Client: The target is DNA-damage-inducible protein I from Gammaproteobacteria: MRVEMIVKADGLPKDKFSLIEPEIQRRLSVIDPDVRVRIRKGENNHLEIMDKSKDNREKAHEILEEMFNEADEWLYN

My starting design is this antibody Fv: VH: QVQLVQSGAEVKKPGASVKVSCKASGYRFFFYAINWVRQAPRQGLEWMGMISLIFDYIRYAQKFKDRVTMTRDTSTSTVYMELSSLRSEDTAVYYCARGPKRSRDSGKHDYWGQGTLVTVSS VL: DIVMTQTPLSLSVTPGQPASISCRSSESLLQSKSGEGIYWYLHKPGQPPQLLIYLISNRASGVPDRFSGSGSGTDFTLKISRVEAEDVGVYYCMQTLQIEYTFGGGTKVEIK

In silico complex, binder last:
Amino acid sequence: MRVEMIVKADGLPKDKFSLIEPEIQRRLSVIDPDVRVRIRKGENNHLEIMDKSKDNREKAHEILEEMFNEADEWLYN
Amino acid sequence: QVQLVQSGAEVKKPGASVKVSCKASGYRFFFYAINWVRQAPRQGLEWMGMISLIFDYIRYAQKFKDRVTMTRDTSTSTVYMELSSLRSEDTAVYYCARGPKRSRDSGKHDYWGQGTLVTVSS
Amino acid sequence: DIVMTQTPLSLSVTPGQPASISCRSSESLLQSKSGEGIYWYLHKPGQPPQLLIYLISNRASGVPDRFSGSGSGTDFTLKISRVEAEDVGVYYCMQTLQIEYTFGGGTKVEIK
């Protein structure tokens, strides 16, 4: 599985961008322990999930959506 | 402090549309989904749908799928819920909420708007 | 859709006595992907719903320890060890295992 993500820069807590990639890897490891993640700051949010399985792409999308919905626990403090 | 402030009460005729706003403050607006829940008089709570702001992801309850539209304005930190083809049974208090969350210890806090009464009458 | 069935429809409780509310899902929730999706809310007239319990058994912030949740599979329970006057209202369970989320029909709790 490959994940490419752009996070809108003005939505990020200061000095917290580096926390995002490890959290993605931890959460998606239940689907693919070898998931490759590329993340950068940008002007617009963007998420692209590449995997042969549609079911895995849908599961990964749900996991990542929930991850940000829980940002109070791992990103925002 | 986290706040969700909704637009005021509305009176509508059958067949009209209503657009309720929910303005967020006190948190990073882009990371959190907003859910819409309503309660008709003497009825239970009913989930209408959610909009995720980070990934442009929108889910509607099947009952409302053809009549509801949820949108956002990131410049004003505001989410909108528009319900079309209104009927008398759509008379309800409409709430926006940051939550519920679906995993582990993340759900310690749940933030709700004050509610918006929509009355549909002929 | 997952249908959530609550019992009883209402409770009249003497202050200081325990109360127990049952919630049953039409489908097993054991197959959850990342967590158990049962939430409990208290809804009082003129106020938004108040989160009491998330993910079956975890108390939300500021919720007294007299509230507890339990269950698995299709059967879930909210218990109030000693009902107080401030606990009056309508209690709802909600499943978040599947989109679309669904509430139970509610249980009205009153002081006798």

How does it sit?

Consultant: Every structure and outcome here is a computer prediction, not a measurement. Residues are numbered sequentially along each chain.

The heavy-chain loops meet an acidic, largely helical surface, with no steady light-chain contact. In CDR-H1, Phe31 rests against target Gly11, Leu12, Phe68 and Leu75. In CDR-H2, Ile54 and Phe55 also meet target Phe68. In CDR-H3, Arg98 and Lys101 form salt bridges with target Asp72.

Client: What does heavy-chain Lys101→Ser do?

Consultant: It is predicted to be damaging. Lysine pairs with target Asp72 and hydrogen-bonds to the backbone of target Asn69. Serine lacks that charge and reach, which may explain the result, though the variant cannot be placed reliably.

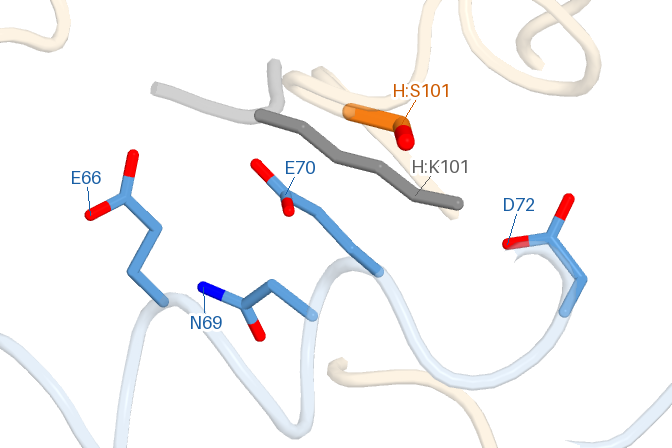
Heavy-chain Lys101→Ser, with the old side chain gray, the new one orange, and target residues including Asn69 and Asp72 blue. Only one of the repeated predictions is pictured each time, with dashes for its possible hydrogen bonds; the discussion ignores those that don't recur across predictions.

Client: And heavy-chain Arg102→Asn?

Consultant: This variant is less likely to bind, by the model. Arginine hydrogen-bonds to target Glu66 through its backbone, which asparagine could also do, and the new contacts are uncertain. Losing positive charge beside an acidic surface is a plausible cause.

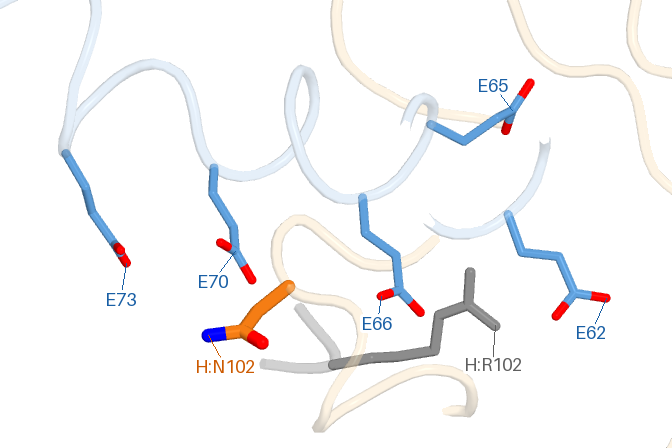
Heavy-chain Arg102→Asn, with target Glu62, Glu66 and Glu70.

Client: What about heavy-chain Ser106→Lys?

Consultant: It is predicted to be neutral, so the starting design remains the running best. Serine hydrogen-bonds to target Glu70 and, through its backbone, Glu73. Lysine instead pairs with target Glu62 as the binder shifts, and heavy-chain Phe31 loses target Leu12, Phe68 and Leu75. The gains and losses may cancel.

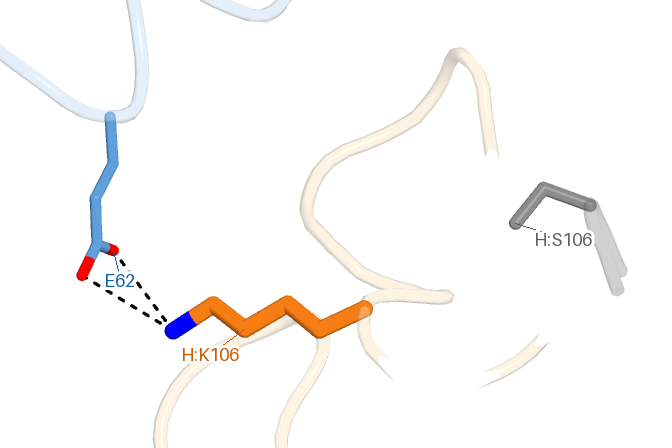
Heavy-chain Ser106→Lys near target Glu62, with the old binder overlaid on the new pose.

Client: How does heavy-chain Pro100→Asn fare?

Consultant: It is predicted to be tolerated, with no gain, and is not kept. Proline has no consistent contact with the target, and the variant's placement is uncertain, so the contacts say little.

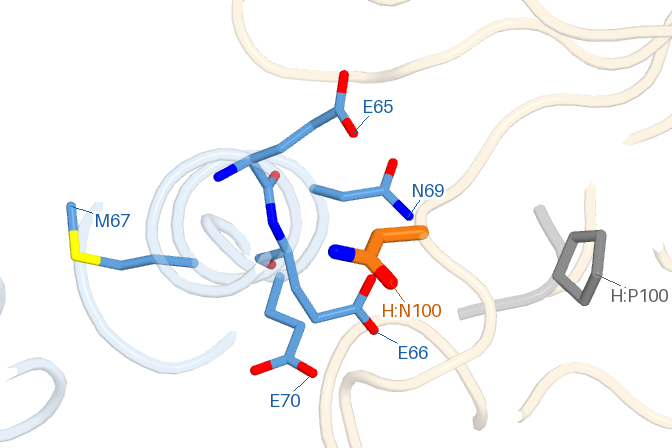
Heavy-chain Pro100→Asn overlaid on the earlier pose, with target Glu66, Asn69 and Glu70.

Client: And heavy-chain Phe30→Glu?

Consultant: That is computed to be strongly favorable and becomes the running best. Phenylalanine lies against target Lys8 and Gly11, whereas glutamate only grazes target Asn45. Nearby, heavy-chain Arg28 leaves target Tyr76 and hydrogen-bonds to the backbones of target Lys8 and Asp10, while heavy-chain Phe31 gains a backbone-to-backbone bond with target Asn69. Some hydrogen bonds elsewhere are lost, but removing the ring may let the loop settle better.

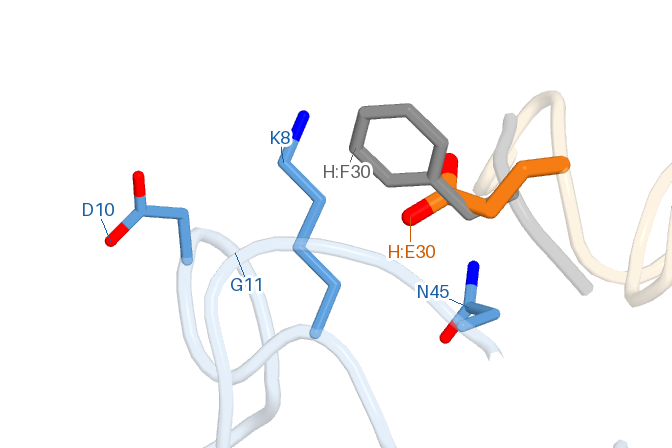
Heavy-chain Phe30→Glu, with target Lys8, Asp10, Gly11 and Asn45.

Client: With Glu30 in the heavy chain, what does heavy-chain Ser103→Arg do?

Consultant: It is predicted to be deleterious. In the running best, serine sits against target Glu70, bonds to it through its backbone, and hydrogen-bonds to target Glu73. Arginine merely brushes target Ile63, Glu66 and Glu70, and heavy-chain Ser52 loses its bond to target Glu65. Despite its suitable charge, arginine may be too bulky here.

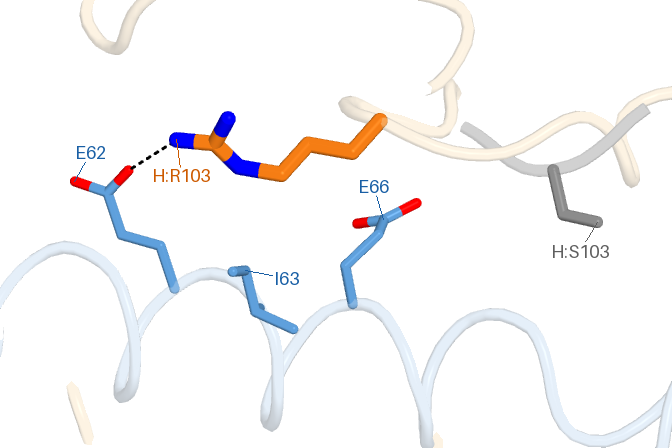
Heavy-chain Ser103→Arg near target Glu62, Ile63 and Glu66, with the old binder overlaid on the new pose.

Client: What about heavy-chain Ile54→Thr?

Consultant: The model makes it much less likely to bind. Isoleucine fits against target Asn45, Glu65 and Phe68. Threonine still meets that phenylalanine and makes a backbone hydrogen bond to the asparagine, but heavy-chain Arg59 loses its salt bridge with target Glu65. A smaller, more polar side chain probably covers this patch less well.

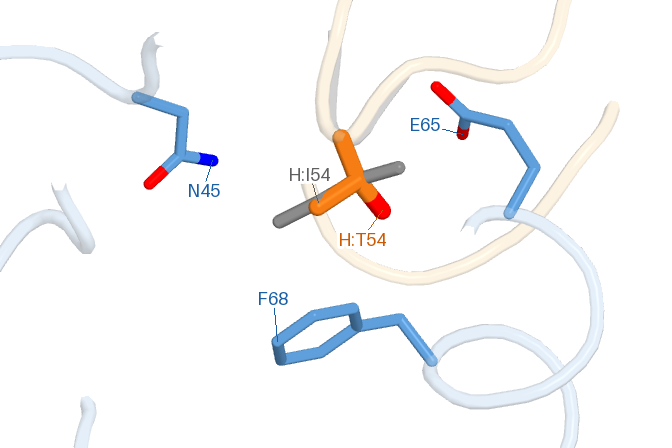
Heavy-chain Ile54→Thr, with target Asn45, Glu65 and Phe68.

Client: And heavy-chain Phe31→Met?

Consultant: It is predicted to be severely damaging. The ring nestles among target Leu12, Phe68, Leu75 and Tyr76, and no dependable arrangement emerges with methionine. A flexible hydrophobic chain may be a poor substitute for a flat ring.

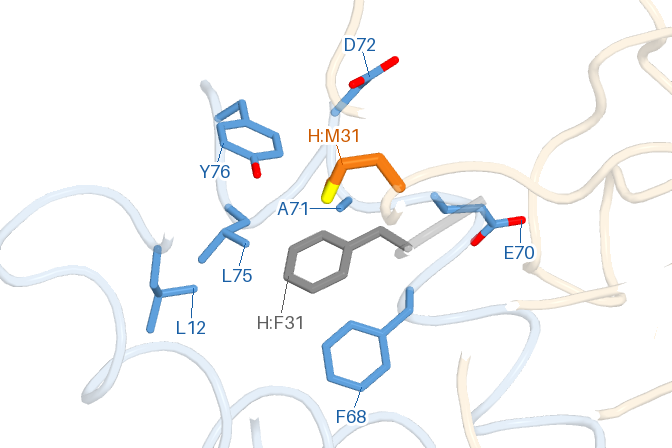
Heavy-chain Phe31→Met overlaid on the earlier pose, with target Leu12, Phe68, Leu75 and Tyr76.

Client: And heavy-chain Phe31→Tyr?

Consultant: This change is predicted to be beneficial and joins the running best. Tyrosine keeps the contacts with target Phe68, Leu75 and Tyr76 and the backbone bond to target Asn69, but loses target Leu12. That supports a preference for an aromatic ring, though no new contact explains the gain.

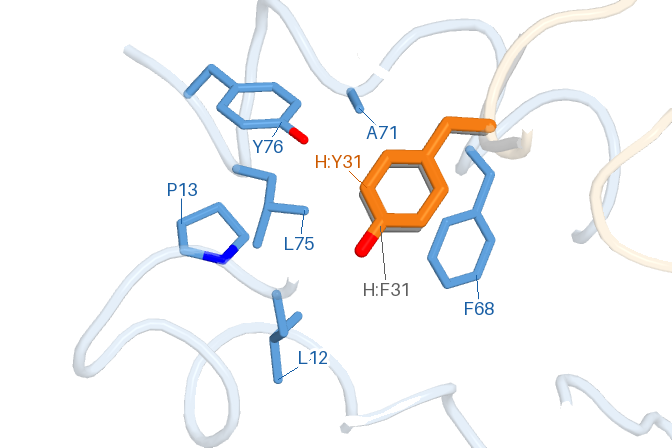
Heavy-chain Phe31→Tyr, with target Leu12, Phe68, Leu75 and Tyr76.

Client: How about heavy-chain Ser103→Gly?

Consultant: It is predicted to be neutral and is not carried forward. Glycine keeps the backbone bond to target Glu70 and gives up the bond to target Glu73. Heavy-chain Asp105 also no longer sits close to that glutamate's like charge. Either this relief compensates, or the serine side chain matters little.

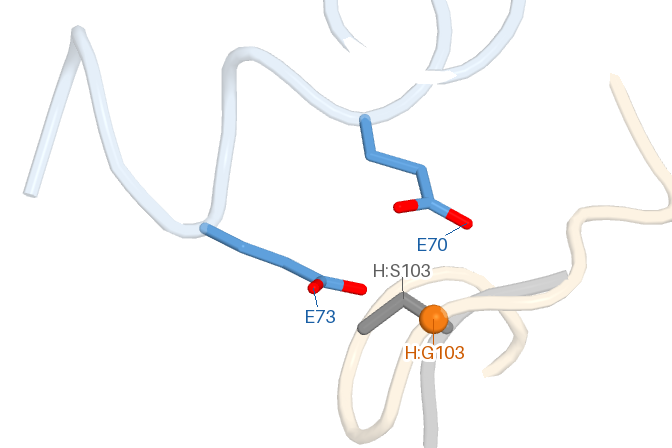
Heavy-chain Ser103→Gly, with target Glu70 and Glu73.

Client: What does heavy-chain Ser52→Lys do?

Consultant: It is computed to be highly unfavorable. Serine sits snugly against target Glu65 and hydrogen-bonds to it. Lysine bonds to the backbone of target Asn69 instead, the binder moves, and heavy-chain Tyr31 loses target Phe68. There seems to be too little room for a long side chain.

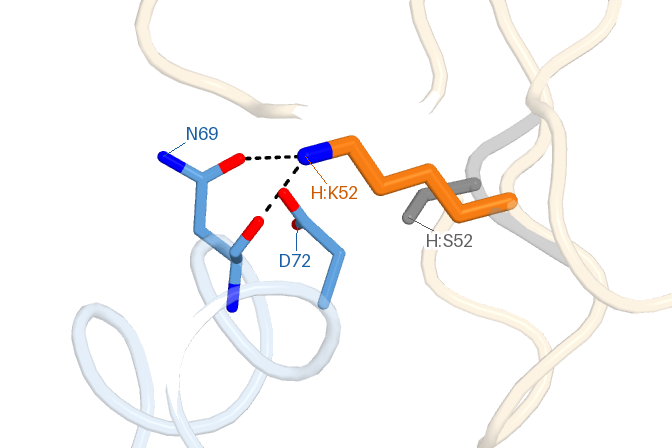
Heavy-chain Ser52→Lys near target Asn69 and Asp72, with the old binder overlaid on the new pose.

Client: And heavy-chain Ala33→Ser?

Consultant: By the model, this variant is far less likely to bind. Alanine's backbone hydrogen-bonds to target Asn69, and the serine variant has no reliable placement. The added hydroxyl may be hard to accommodate, but the contacts do not explain so large an effect.

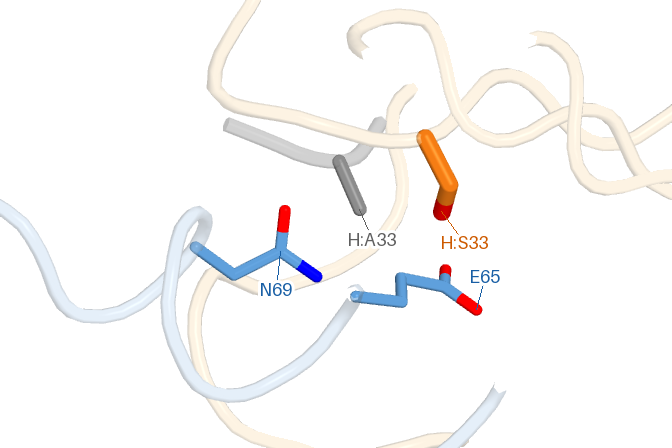
Heavy-chain Ala33→Ser, with target Glu65 and Asn69.

Client: What about heavy-chain Tyr32→Arg?

Consultant: It is predicted to be strongly deleterious. Tyrosine lies against target Asn69 and Asp72 and hydrogen-bonds to the latter. Arginine hardly reaches the asparagine, and as the binder shifts, heavy-chain Tyr31 loses its backbone bond there. The ring and hydroxyl probably position the loop in a way that charge cannot.

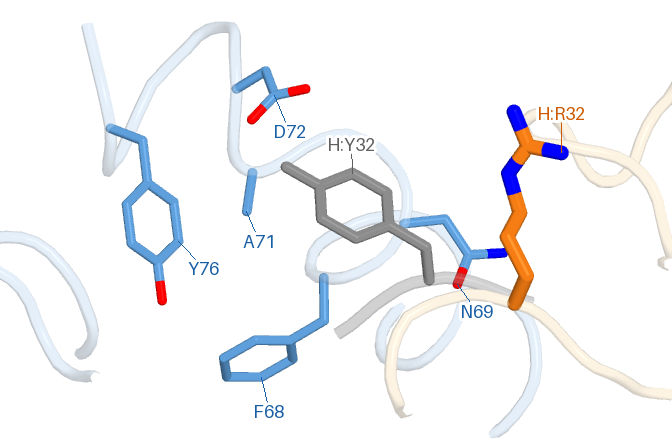
Heavy-chain Tyr32→Arg, with target Asn69, Asp72 and Tyr76.

Client: How does heavy-chain Arg59→Asn fare?

Consultant: It is computed to be unfavorable, so the running best stands. Arginine forms a salt bridge with target Glu65, while asparagine makes no lasting contact, probably because it is shorter and uncharged.

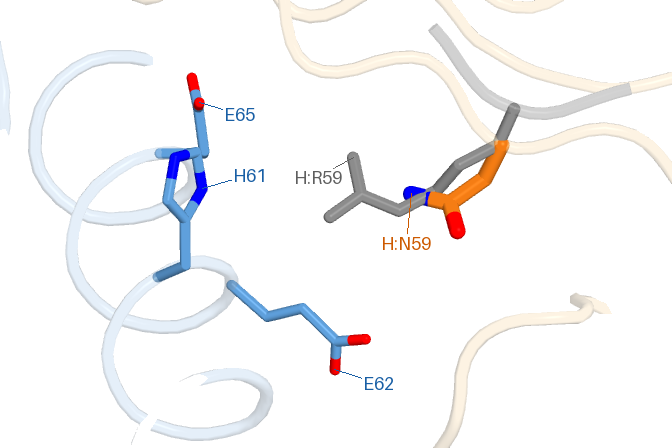
Heavy-chain Arg59→Asn, with target His61, Glu62 and Glu65.

Client: And heavy-chain Tyr57→Arg?

Consultant: It is predicted to be advantageous and becomes the running best. Arginine lies along target His61 and Glu65 as tyrosine does, and adds a salt bridge to that glutamate. The gain likely comes from adding complementary charge while preserving the fit.

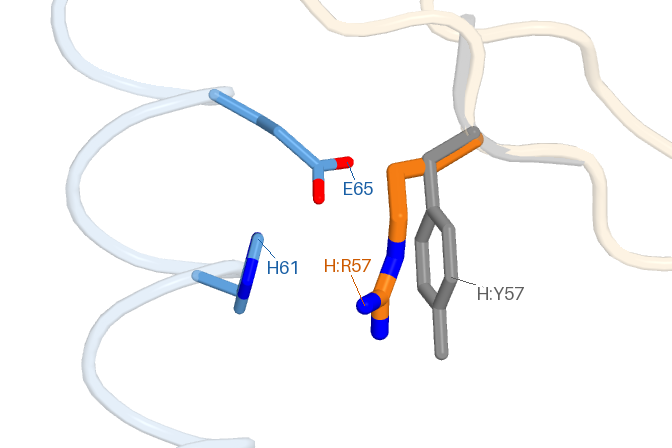
Heavy-chain Tyr57→Arg, with target His61 and Glu65.

Client: Which design is best overall?

Consultant: The one carrying heavy-chain Phe30→Glu/Phe31→Tyr/Tyr57→Arg. It is predicted to be far more likely to bind than the start, and its interface is modelled with confidence. Its sequence is: VH: QVQLVQSGAEVKKPGASVKVSCKASGYRFEYYAINWVRQAPRQGLEWMGMISLIFDRIRYAQKFKDRVTMTRDTSTSTVYMELSSLRSEDTAVYYCARGPKRSRDSGKHDYWGQGTLVTVSS VL: DIVMTQTPLSLSVTPGQPASISCRSSESLLQSKSGEGIYWYLHKPGQPPQLLIYLISNRASGVPDRFSGSGSGTDFTLKISRVEAEDVGVYYCMQTLQIEYTFGGGTKVEIK

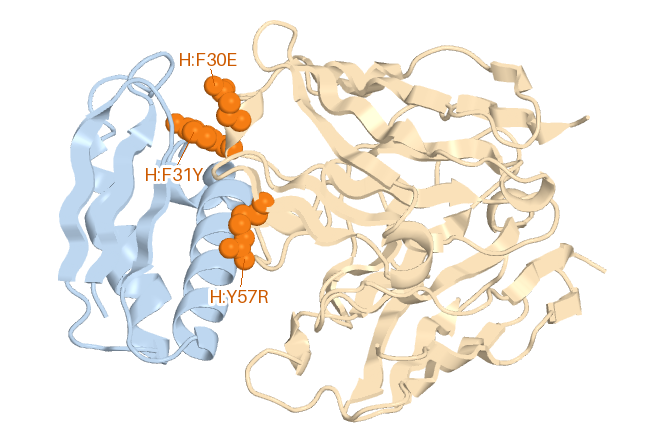
The final complex, with the target pale blue, the binder pale orange and the changed side chains as orange spheres.

Client: So what does this target want from a binder?

Consultant: The predictions favor hydrophobic cover around target Phe68, supplied by an aromatic ring at heavy-chain position 31, preferably tyrosine, together with heavy-chain Ile54 and Phe55. They also favor well-placed positive charges: heavy-chain Arg57 and Arg59 at target Glu65, heavy-chain Arg98 and Lys101 at target Asp72, and heavy-chain Arg102 near target Glu66. The case for heavy-chain Phe55 and Arg98 rests on contacts alone.

Heavy-chain Tyr32 and Ala33 appear to hold their loop against target Asn69. At heavy-chain position 30, glutamate is preferred to phenylalanine, and in the final design it pairs with target Lys8.

Positive charge does not help everywhere. In the heavy chain, the predictions favor keeping positions 52 and 103 small, and avoiding arginine at 32, methionine at 31, serine at 33 and threonine at 54.